# Reviewing a minibinder interface on HypA

The binder covered a surface of HypA built mostly from loops and strands, where exposed aromatic and aliphatic side chains lay among charged ones. The target was the hydrogenase maturation nickel metallochaperone HypA from a Clostridiales bacterium, and the 93-residue minibinder met it with two helices and a loop. All structures and outcomes described here came from computation, and none was measured.

Target sequence: MNLDMAIQKLLEQIEQQAKNCNYTKVTEVRLRLGCWESIETRDLAEAFDRLKGNGLLENARLIVDKNKTQAKCRLCGNIFEVVYLKNRCKKCGSNYMEFIGDRGVRLEGIDGIEKGT

Starting binder sequence: NGPVSKEELKLLQYLFKKGIIAEDEIYQDYPGTEEGKKAEKLYQEGWDAYDSVVEDNDEPKEGVTKAQMQSAIKTVENMYEETKALLEKLESQ

Folding the sequences together gives this model.
């Protein structure tokens, strides 16, 4: 995954949500790592800090919650944890599977300080 | 010529992951489309290419040549690029 591009998209979403909430500072950013993300939380946090700038998000706390990475066999319906890129259903041997949960890195929410507080 | 490099393995795995994610997005968001049928075929081609050079634990198979790895990279790259194009087509409708 290109982490910097994903973070740039998240920053755009954060700025829009902060504008909608009339925040002058964002104090907390909550992210969710979706299905098949092998990104370590540390690597995500480092990229976020590098790209967030010294304004709206300067001292924002980053919270990352990871979904369990699971797949469902599209052939037999067996559900299993996905560990490697190369997978086969342990029940029927099919390599064709559906992924359970959100994908990528998603903005779950923000908290901030409103104008005049 | 020579042993397979870490860079070649990382490129293969990057492209394979991107291709699988793109196909799954078509499957989830655009079920029953002709693009979905094409993406499934591309997925199987890419999976077979990946399988030919990588073990079940995502380590390279012993004895894989640079030529075999480059061929797998090309096939997996094609899978990703064509699946991405199908997804973009569906998203533009």
């Amino acid at each position: 995954m290109n982490l910097d591009m994903a973070i740039q998209k998240l920053l755009e979403q954060i700025e829009q949500q902060a504008k909608n909430c009339n925040y002058t500072k964002v104090t907390e950013v909550r992210l969710r790592l979706g299905c098949w993300e092998s990104i370590e939380t540390r690597d995500l946090a480092e990229a976020f800090d590098r790209l967030k700038g010294n304004g709206l998000l300067e001292n924002a706390r980053l919270i990352v919650d990871k979904n369990k990475t699971q797949a469902k066999c599209r052939l037999c319906g067996n559900i299993f944890e996905v560990v490697y890129l190369k997978n086969r259903c342990k029940k029927c041997g099919s390599n064709y599977m559906e992924f359970i949960g959100d994908r990528g890195v998603r903005l779950e929410g923000i908290d901030g300080i409103e104008k005049g507080t | 010529n020579g042993p397979v490099s870490k860079e070649e393995l990382k490129l293969l795995q990057y492209l394979f992951k991107k291709g699988i994610i793109a196909e799954d997005e078509i499957y989830q968001d655009y079920p029953g489309t002709e693009e979905g049928k094409k993406a499934e075929k591309l997925y199987q081609e890419g999976w077979d290419a990946y399988d030919s050079v990588v073990e079940d634990n995502d380590e390279p198979k012993e004895g894989v040549t640079k030529a075999q790895m480059q061929s797998a990279i090309k096939t997996v790259e094609n899978m990703y690029e064509e699946t991405k194009a199908l997804l973009e087509k569906l998203e533009s409708q």

Binder helix 1 ran past target Trp36, Leu85, Phe99 and Arg74. Helix 2 faced target Asn95 and Tyr96, and the following loop lay along target Tyr84 to Lys86. Each variant was made from, and compared with, the best design so far, called the working design. Substitutions always refer to the binder.

## Helix 1 and the charges around target Lys86

Lys17Arg/Ile20Met/Glu23Val/Asp51Ala left predicted affinity about the same. In helix 1, Arg17 and Met20 still packed against target Trp36, although position 17 lost its hydrogen bond to that residue's backbone. Val23 gave up the salt bridge to target Arg74 and the hydrogen bond to Tyr96. In helix 2, Ala51 traded a salt bridge with target Lys86 for a backbone hydrogen bond. Neither bridge appeared essential.

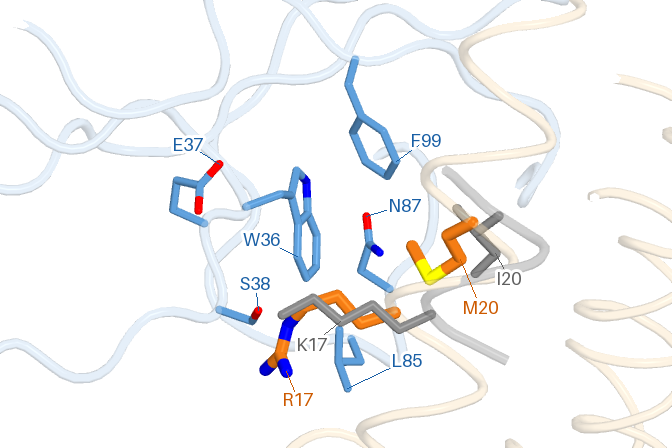
Lys17Arg and Ile20Met near target Trp36, Leu85 and Phe99, with old side chains in gray, new ones in orange and target residues in blue. These views use one predicted model apiece and draw its polar contacts as dashes; only those that persist from model to model count as bonds in the text.

The loop variant Glu55Gln/Asp56Leu was neutral in the calculation. Position 55 only grazed target Lys86 in either form, while Leu56 replaced a salt bridge to that lysine with packing. Lysine's long hydrocarbon stem may have made this an even exchange.

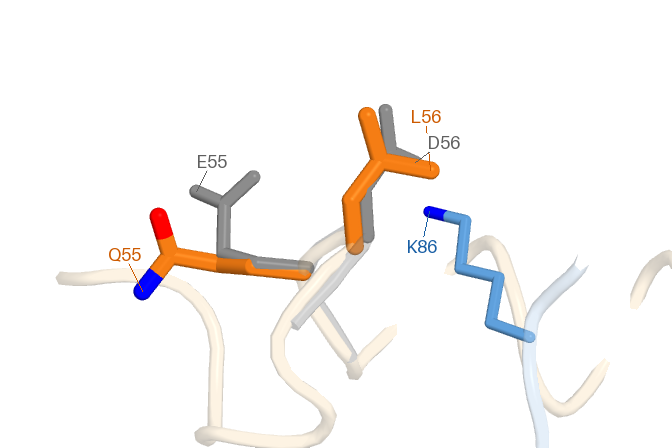
Asp56Leu and Glu55Gln beside target Lys86, with the old binder laid onto the new pose.

Glu23Gln/Gln28His, in helix 1, had no clear predicted effect. Gln23 lost its hold on target Arg74 and Tyr96, but binder Glu40 formed its own bridge to Arg74, possibly compensating. His28 gained a hydrogen bond to target Glu98 and lost contact with Arg103.

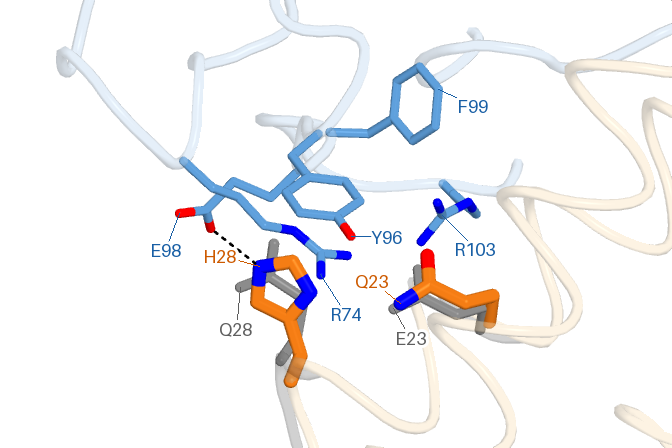
Gln28His and Glu23Gln among target Arg74, Tyr96, Glu98 and Arg103.

## Target Tyr96 and the flanking contacts

With Glu40Tyr/Gln44Asn in helix 2, predicted affinity hardly moved. Tyr40 packed on target Tyr96 as the glutamate had, and the shorter Asn44 no longer hydrogen-bonded to target Asn95.

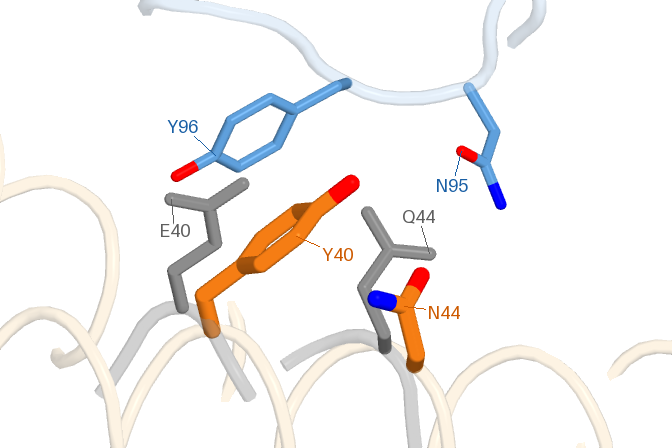
Glu40Tyr and Gln44Asn facing target Asn95 and Tyr96.

Ile21Tyr/Tyr27Gln/Glu40Ile/Val54Glu was disfavored by the calculation. Tyr21 remained marginal to target Arg103, and Ile40 kept the Tyr96 contact. In helix 1, Gln27 retained packing on target Arg74 but lost Glu98, and binder Glu23 lost its bridge to Arg74. A new salt bridge from loop residue Glu54 to target Lys86 did not rescue the variant. Removing the ring at 27 was one plausible, unisolated cause.

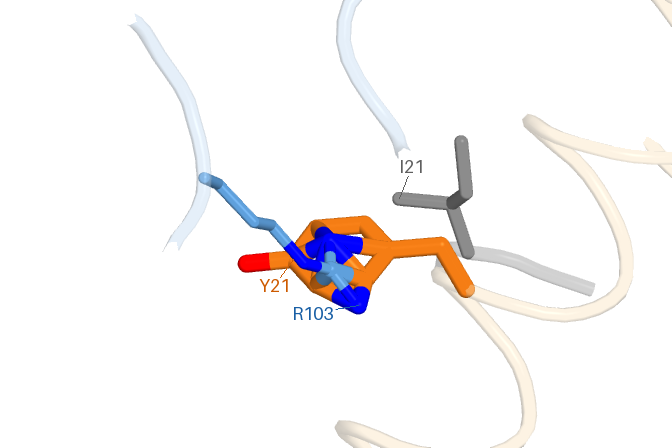
Ile21Tyr near target Arg103.

Predicted affinity was essentially unchanged by Phe16Tyr/Ile20Met/Glu40Lys/Asp58Glu. The first three positions kept their packing partners, including target Leu85 for Tyr16. In the loop, the longer Glu58 still hydrogen-bonded to the backbone of target Leu85, but lost its packing there and its bond to the Lys86 backbone.

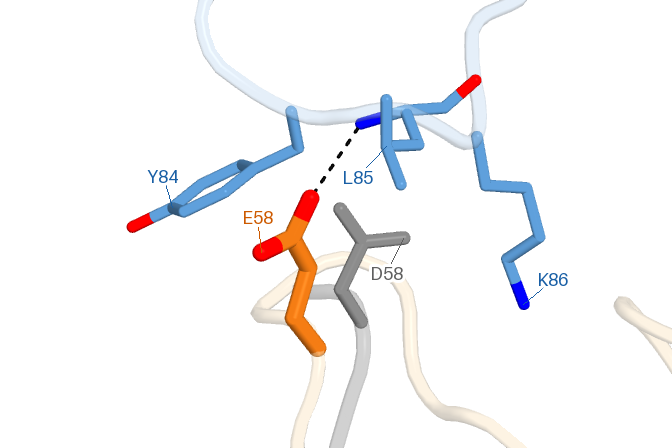
Asp58Glu against target Tyr84, Leu85 and Lys86.

Glu40Ala/Met69Phe was expected neither to enhance nor to reduce affinity. Ala40 scarcely reached target Tyr96, suggesting that the glutamate's packing had contributed little. Position 69, in helix 3, made no lasting target contact before or after.

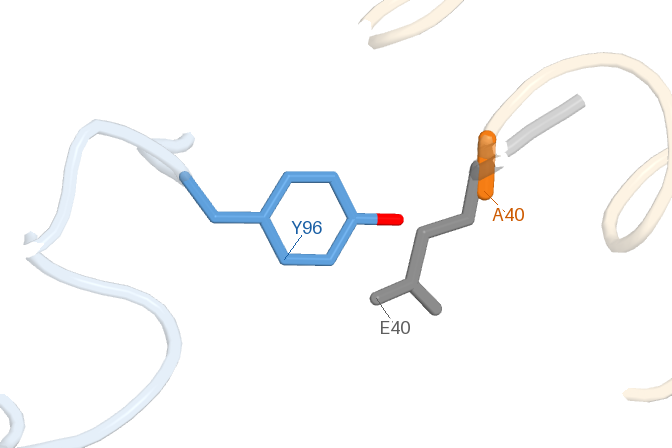
Glu40Ala beside target Tyr96.

The calculation was indifferent to Tyr27Phe/Tyr43Ser. Phe27 preserved packing on target Arg74 and Glu98, so the hydroxyl seemed dispensable. Ser43, in helix 2, lost the tyrosine's contacts with target Asn95 and Tyr96. A new hydrogen bond from binder Glu40 to Tyr96 may have offset part of that loss.

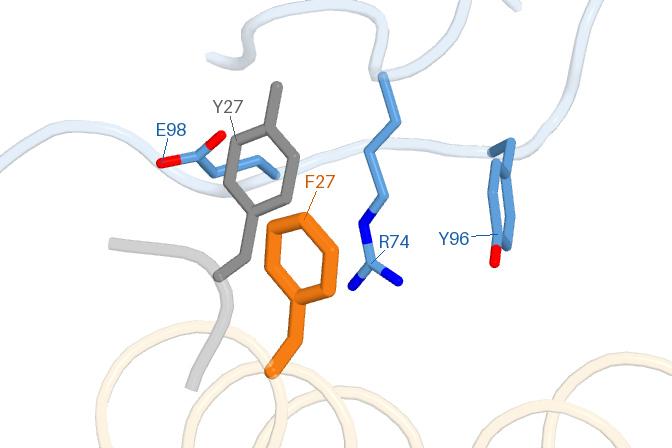
Tyr27Phe with target Arg74, Tyr96 and Glu98.

Trp47Phe/Asp48Asn also made little predicted difference. The smaller ring at 47, in helix 2, still packed on target Lys86, Arg88 and Asn95, and position 48 stayed clear of the target.

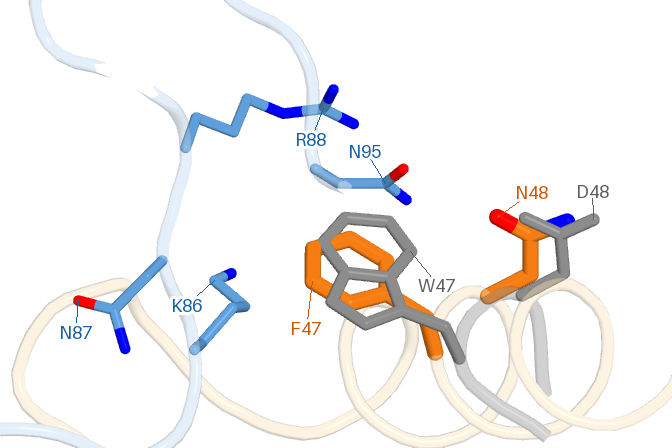
Trp47Phe and Asp48Asn near target Lys86, Asn87, Arg88 and Asn95.

For Tyr27Glu/Gln44Tyr/Val54Asp/Asp56Leu, the predicted effect was strongly negative. The binder could not be placed reliably, so no new contacts could be read. Glu27 might have been repelled by target Glu98, which the ring had covered. Leu56 had been tolerated earlier, but the substitutions at 44 and 54 remained suspects.

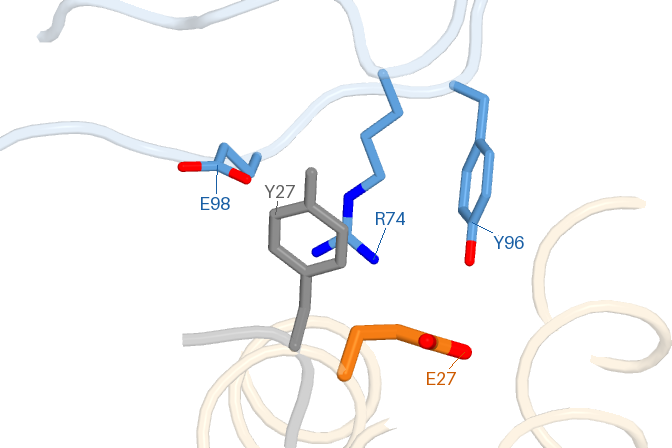
Tyr27Glu with target Arg74, Tyr96 and Glu98.

## Helix 1 along target Trp36 and Phe99

Ile21Ala/Glu40Arg was favored by the calculation and became the working design. Ile21 had only brushed target Arg103, and Ala21 lightly touched both it and Trp36. Arg40 packed on target Tyr96, as the glutamate had. Nearby, binder Lys17 gained a backbone hydrogen bond to target Trp36 and packing on Ser38. The small alanine may have let helix 1 settle closer, and arginine can stack on aromatic rings, but neither substitution was tested alone.

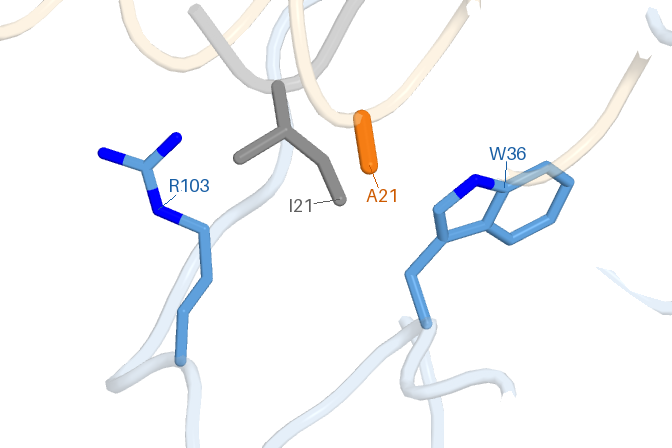
Ile21Ala near target Trp36 and Arg103.

Asp24Asn/Val54Thr left predicted affinity level with the new working design and was not retained. In helix 1, Asn24 gave up salt bridges to target Arg74 and Arg103 but kept its packing and backbone hydrogen bond with target Phe99. Thr54 added a hydrogen bond to target Lys86, and binder Gln28 gained bonds to Glu98 and Arg103, perhaps balancing the lost charge.

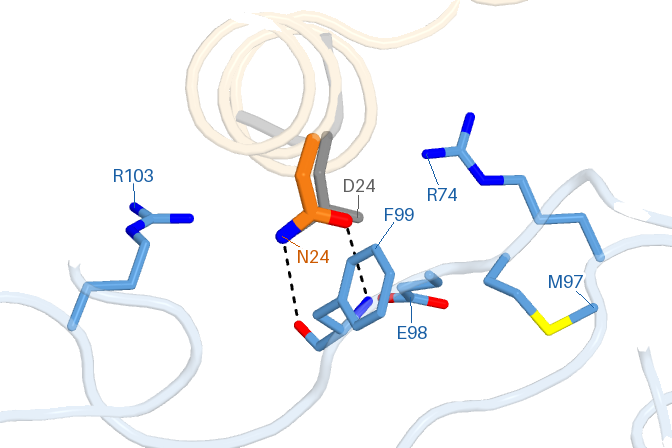
Asp24Asn among target Arg74, Glu98, Phe99 and Arg103.

Predicted affinity was lower for Lys17Asn/Asp24Glu/Tyr27Phe/Tyr50Phe. The short Asn17 still touched target Trp36 and bonded to Arg103, but lost Glu37, Ser38 and Leu85. Glu24 lost the bridge to target Arg74 and shifted its packing from Phe99 to the like-charged Glu98, which Phe27 no longer touched. Phe50, in helix 2, kept its contacts. Since Phe27 had been tolerated before, positions 17 and 24 seemed likelier causes.

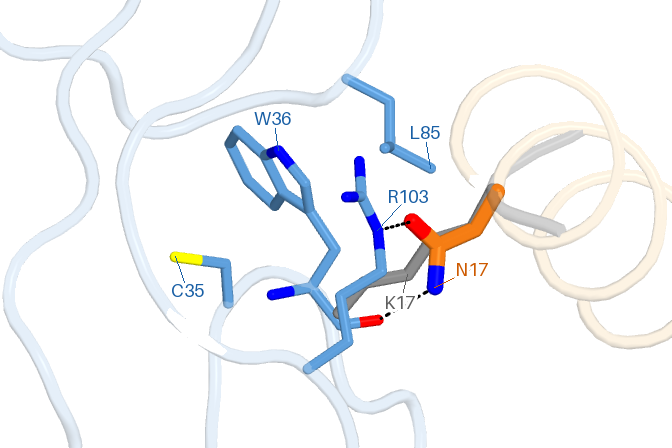
Lys17Asn near target Trp36, Leu85 and Arg103, with the old binder laid onto the new pose.

## The loop over target Tyr84 to Lys86

Glu55Trp/Asn57Met was expected to reduce affinity. The local contacts did not explain this: Trp55 barely reached target Lys86, and Met57 packed on Tyr84 as asparagine had. Farther away, binder Lys17 lost contacts with target Trp36 and Asp24 lost its bond to the Phe99 backbone, suggesting a shifted pose.

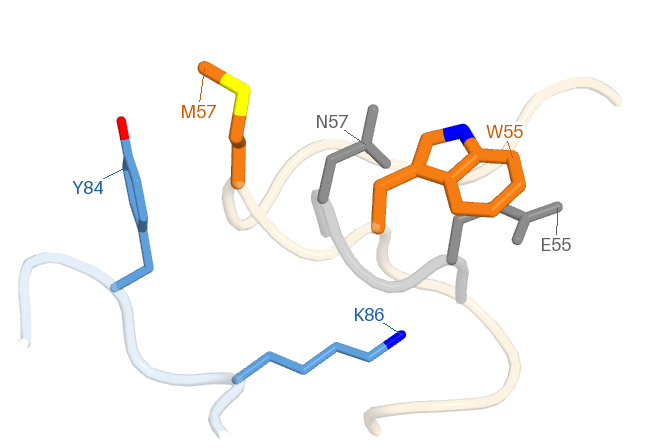
Asn57Met and Glu55Trp beside target Tyr84 and Lys86.

Phe16Leu/Val54Ile/Glu55Ala/Asp58Tyr gave a much lower predicted affinity. Leu16 still packed on target Leu85, and positions 54 and 55 behaved as before. Tyr58 packed on target Tyr84 and Lys86 but lost the aspartate's hydrogen bonds to the Leu85 and Lys86 backbone. A carboxylate suits exposed backbone amides, so this loss was a likely contributor, though the smaller side chain at 16 could also have mattered.

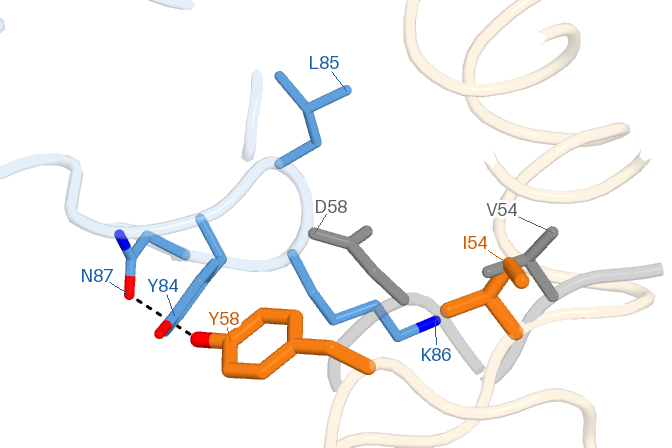
Asp58Tyr and Val54Ile along target Tyr84 to Asn87.

## Target Trp36 and Asn95

The predicted effect of Phe16Tyr/Ile20Thr/Asp24Asn/Gln44His was positive, and it became the working design. Tyr16 stayed on target Leu85. Thr20 exchanged packing on target Trp36 and Phe99 for a hydrogen bond to Trp36, while Asn24 again dropped the salt bridges and held Phe99. Gln44 had hardly touched target Asn95, whereas His44 hydrogen-bonded to it and packed on Tyr96. Binder Tyr14 moved from target Ser38 to target Glu40, Arg42 and Asp43, and Lys17 lost hydrogen bonds to Trp36 and Glu37. Tyr16 and Asn24 had appeared in neutral variants, which pointed toward Thr20 or His44 without isolating either.

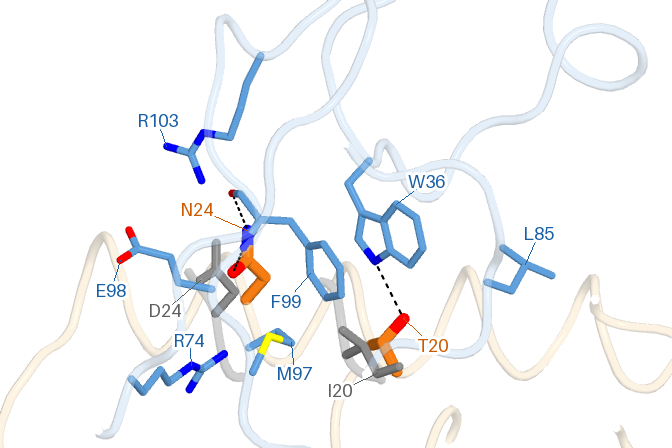
Asp24Asn and Ile20Thr near target Trp36, Arg74, Phe99 and Arg103.

## The resulting interface

The best design overall carried Phe16Tyr/Ile20Thr/Ile21Ala/Asp24Asn/Glu40Arg/Gln44His. Its predicted affinity was much higher than that of the starting binder, and its interface was modelled with confidence.

Final binder sequence: NGPVSKEELKLLQYLYKKGTAAENEIYQDYPGTEEGKKARKLYHEGWDAYDSVVEDNDEPKEGVTKAQMQSAIKTVENMYEETKALLEKLESQ

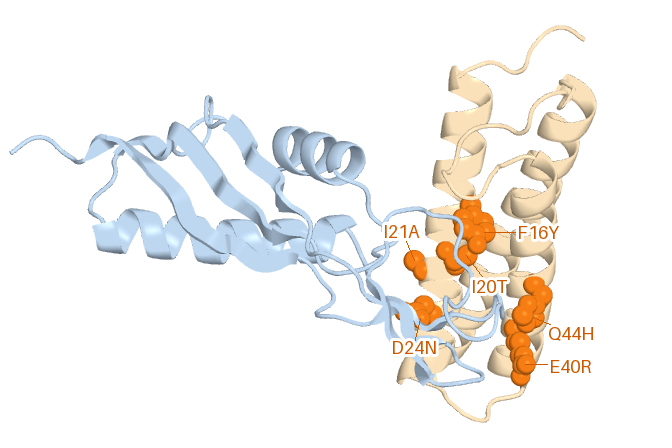
The whole final complex, with the target in pale blue, the binder in pale orange and side chains that differ from the start as orange spheres.

## What the target wanted from a binder

Along helix 1, the predictions favored a ring at binder position 16 against target Leu85, a long basic residue at 17, and small residues at 20 and 21 beside target Trp36. They also supported Asn or Asp at 24 for the target Phe99 backbone, and a ring at 27 across target Arg74 and Glu98. In helix 2, the preferred combination placed Arg40 and His44 against target Tyr96, with aromatics at 47 and 50 on target Lys86. In the loop, Asp or Glu at 58 held the target Leu85 backbone.

The salt bridges from binder positions 23, 24, 51 and 56 appeared replaceable. The calculation disfavored variants with a nonaromatic polar residue at 27, an acid at 54, a short residue at 17, or bulky hydrophobic replacements at 55, 57 or 58. Each of those came with other substitutions, so the warnings applied most firmly to the combinations tested.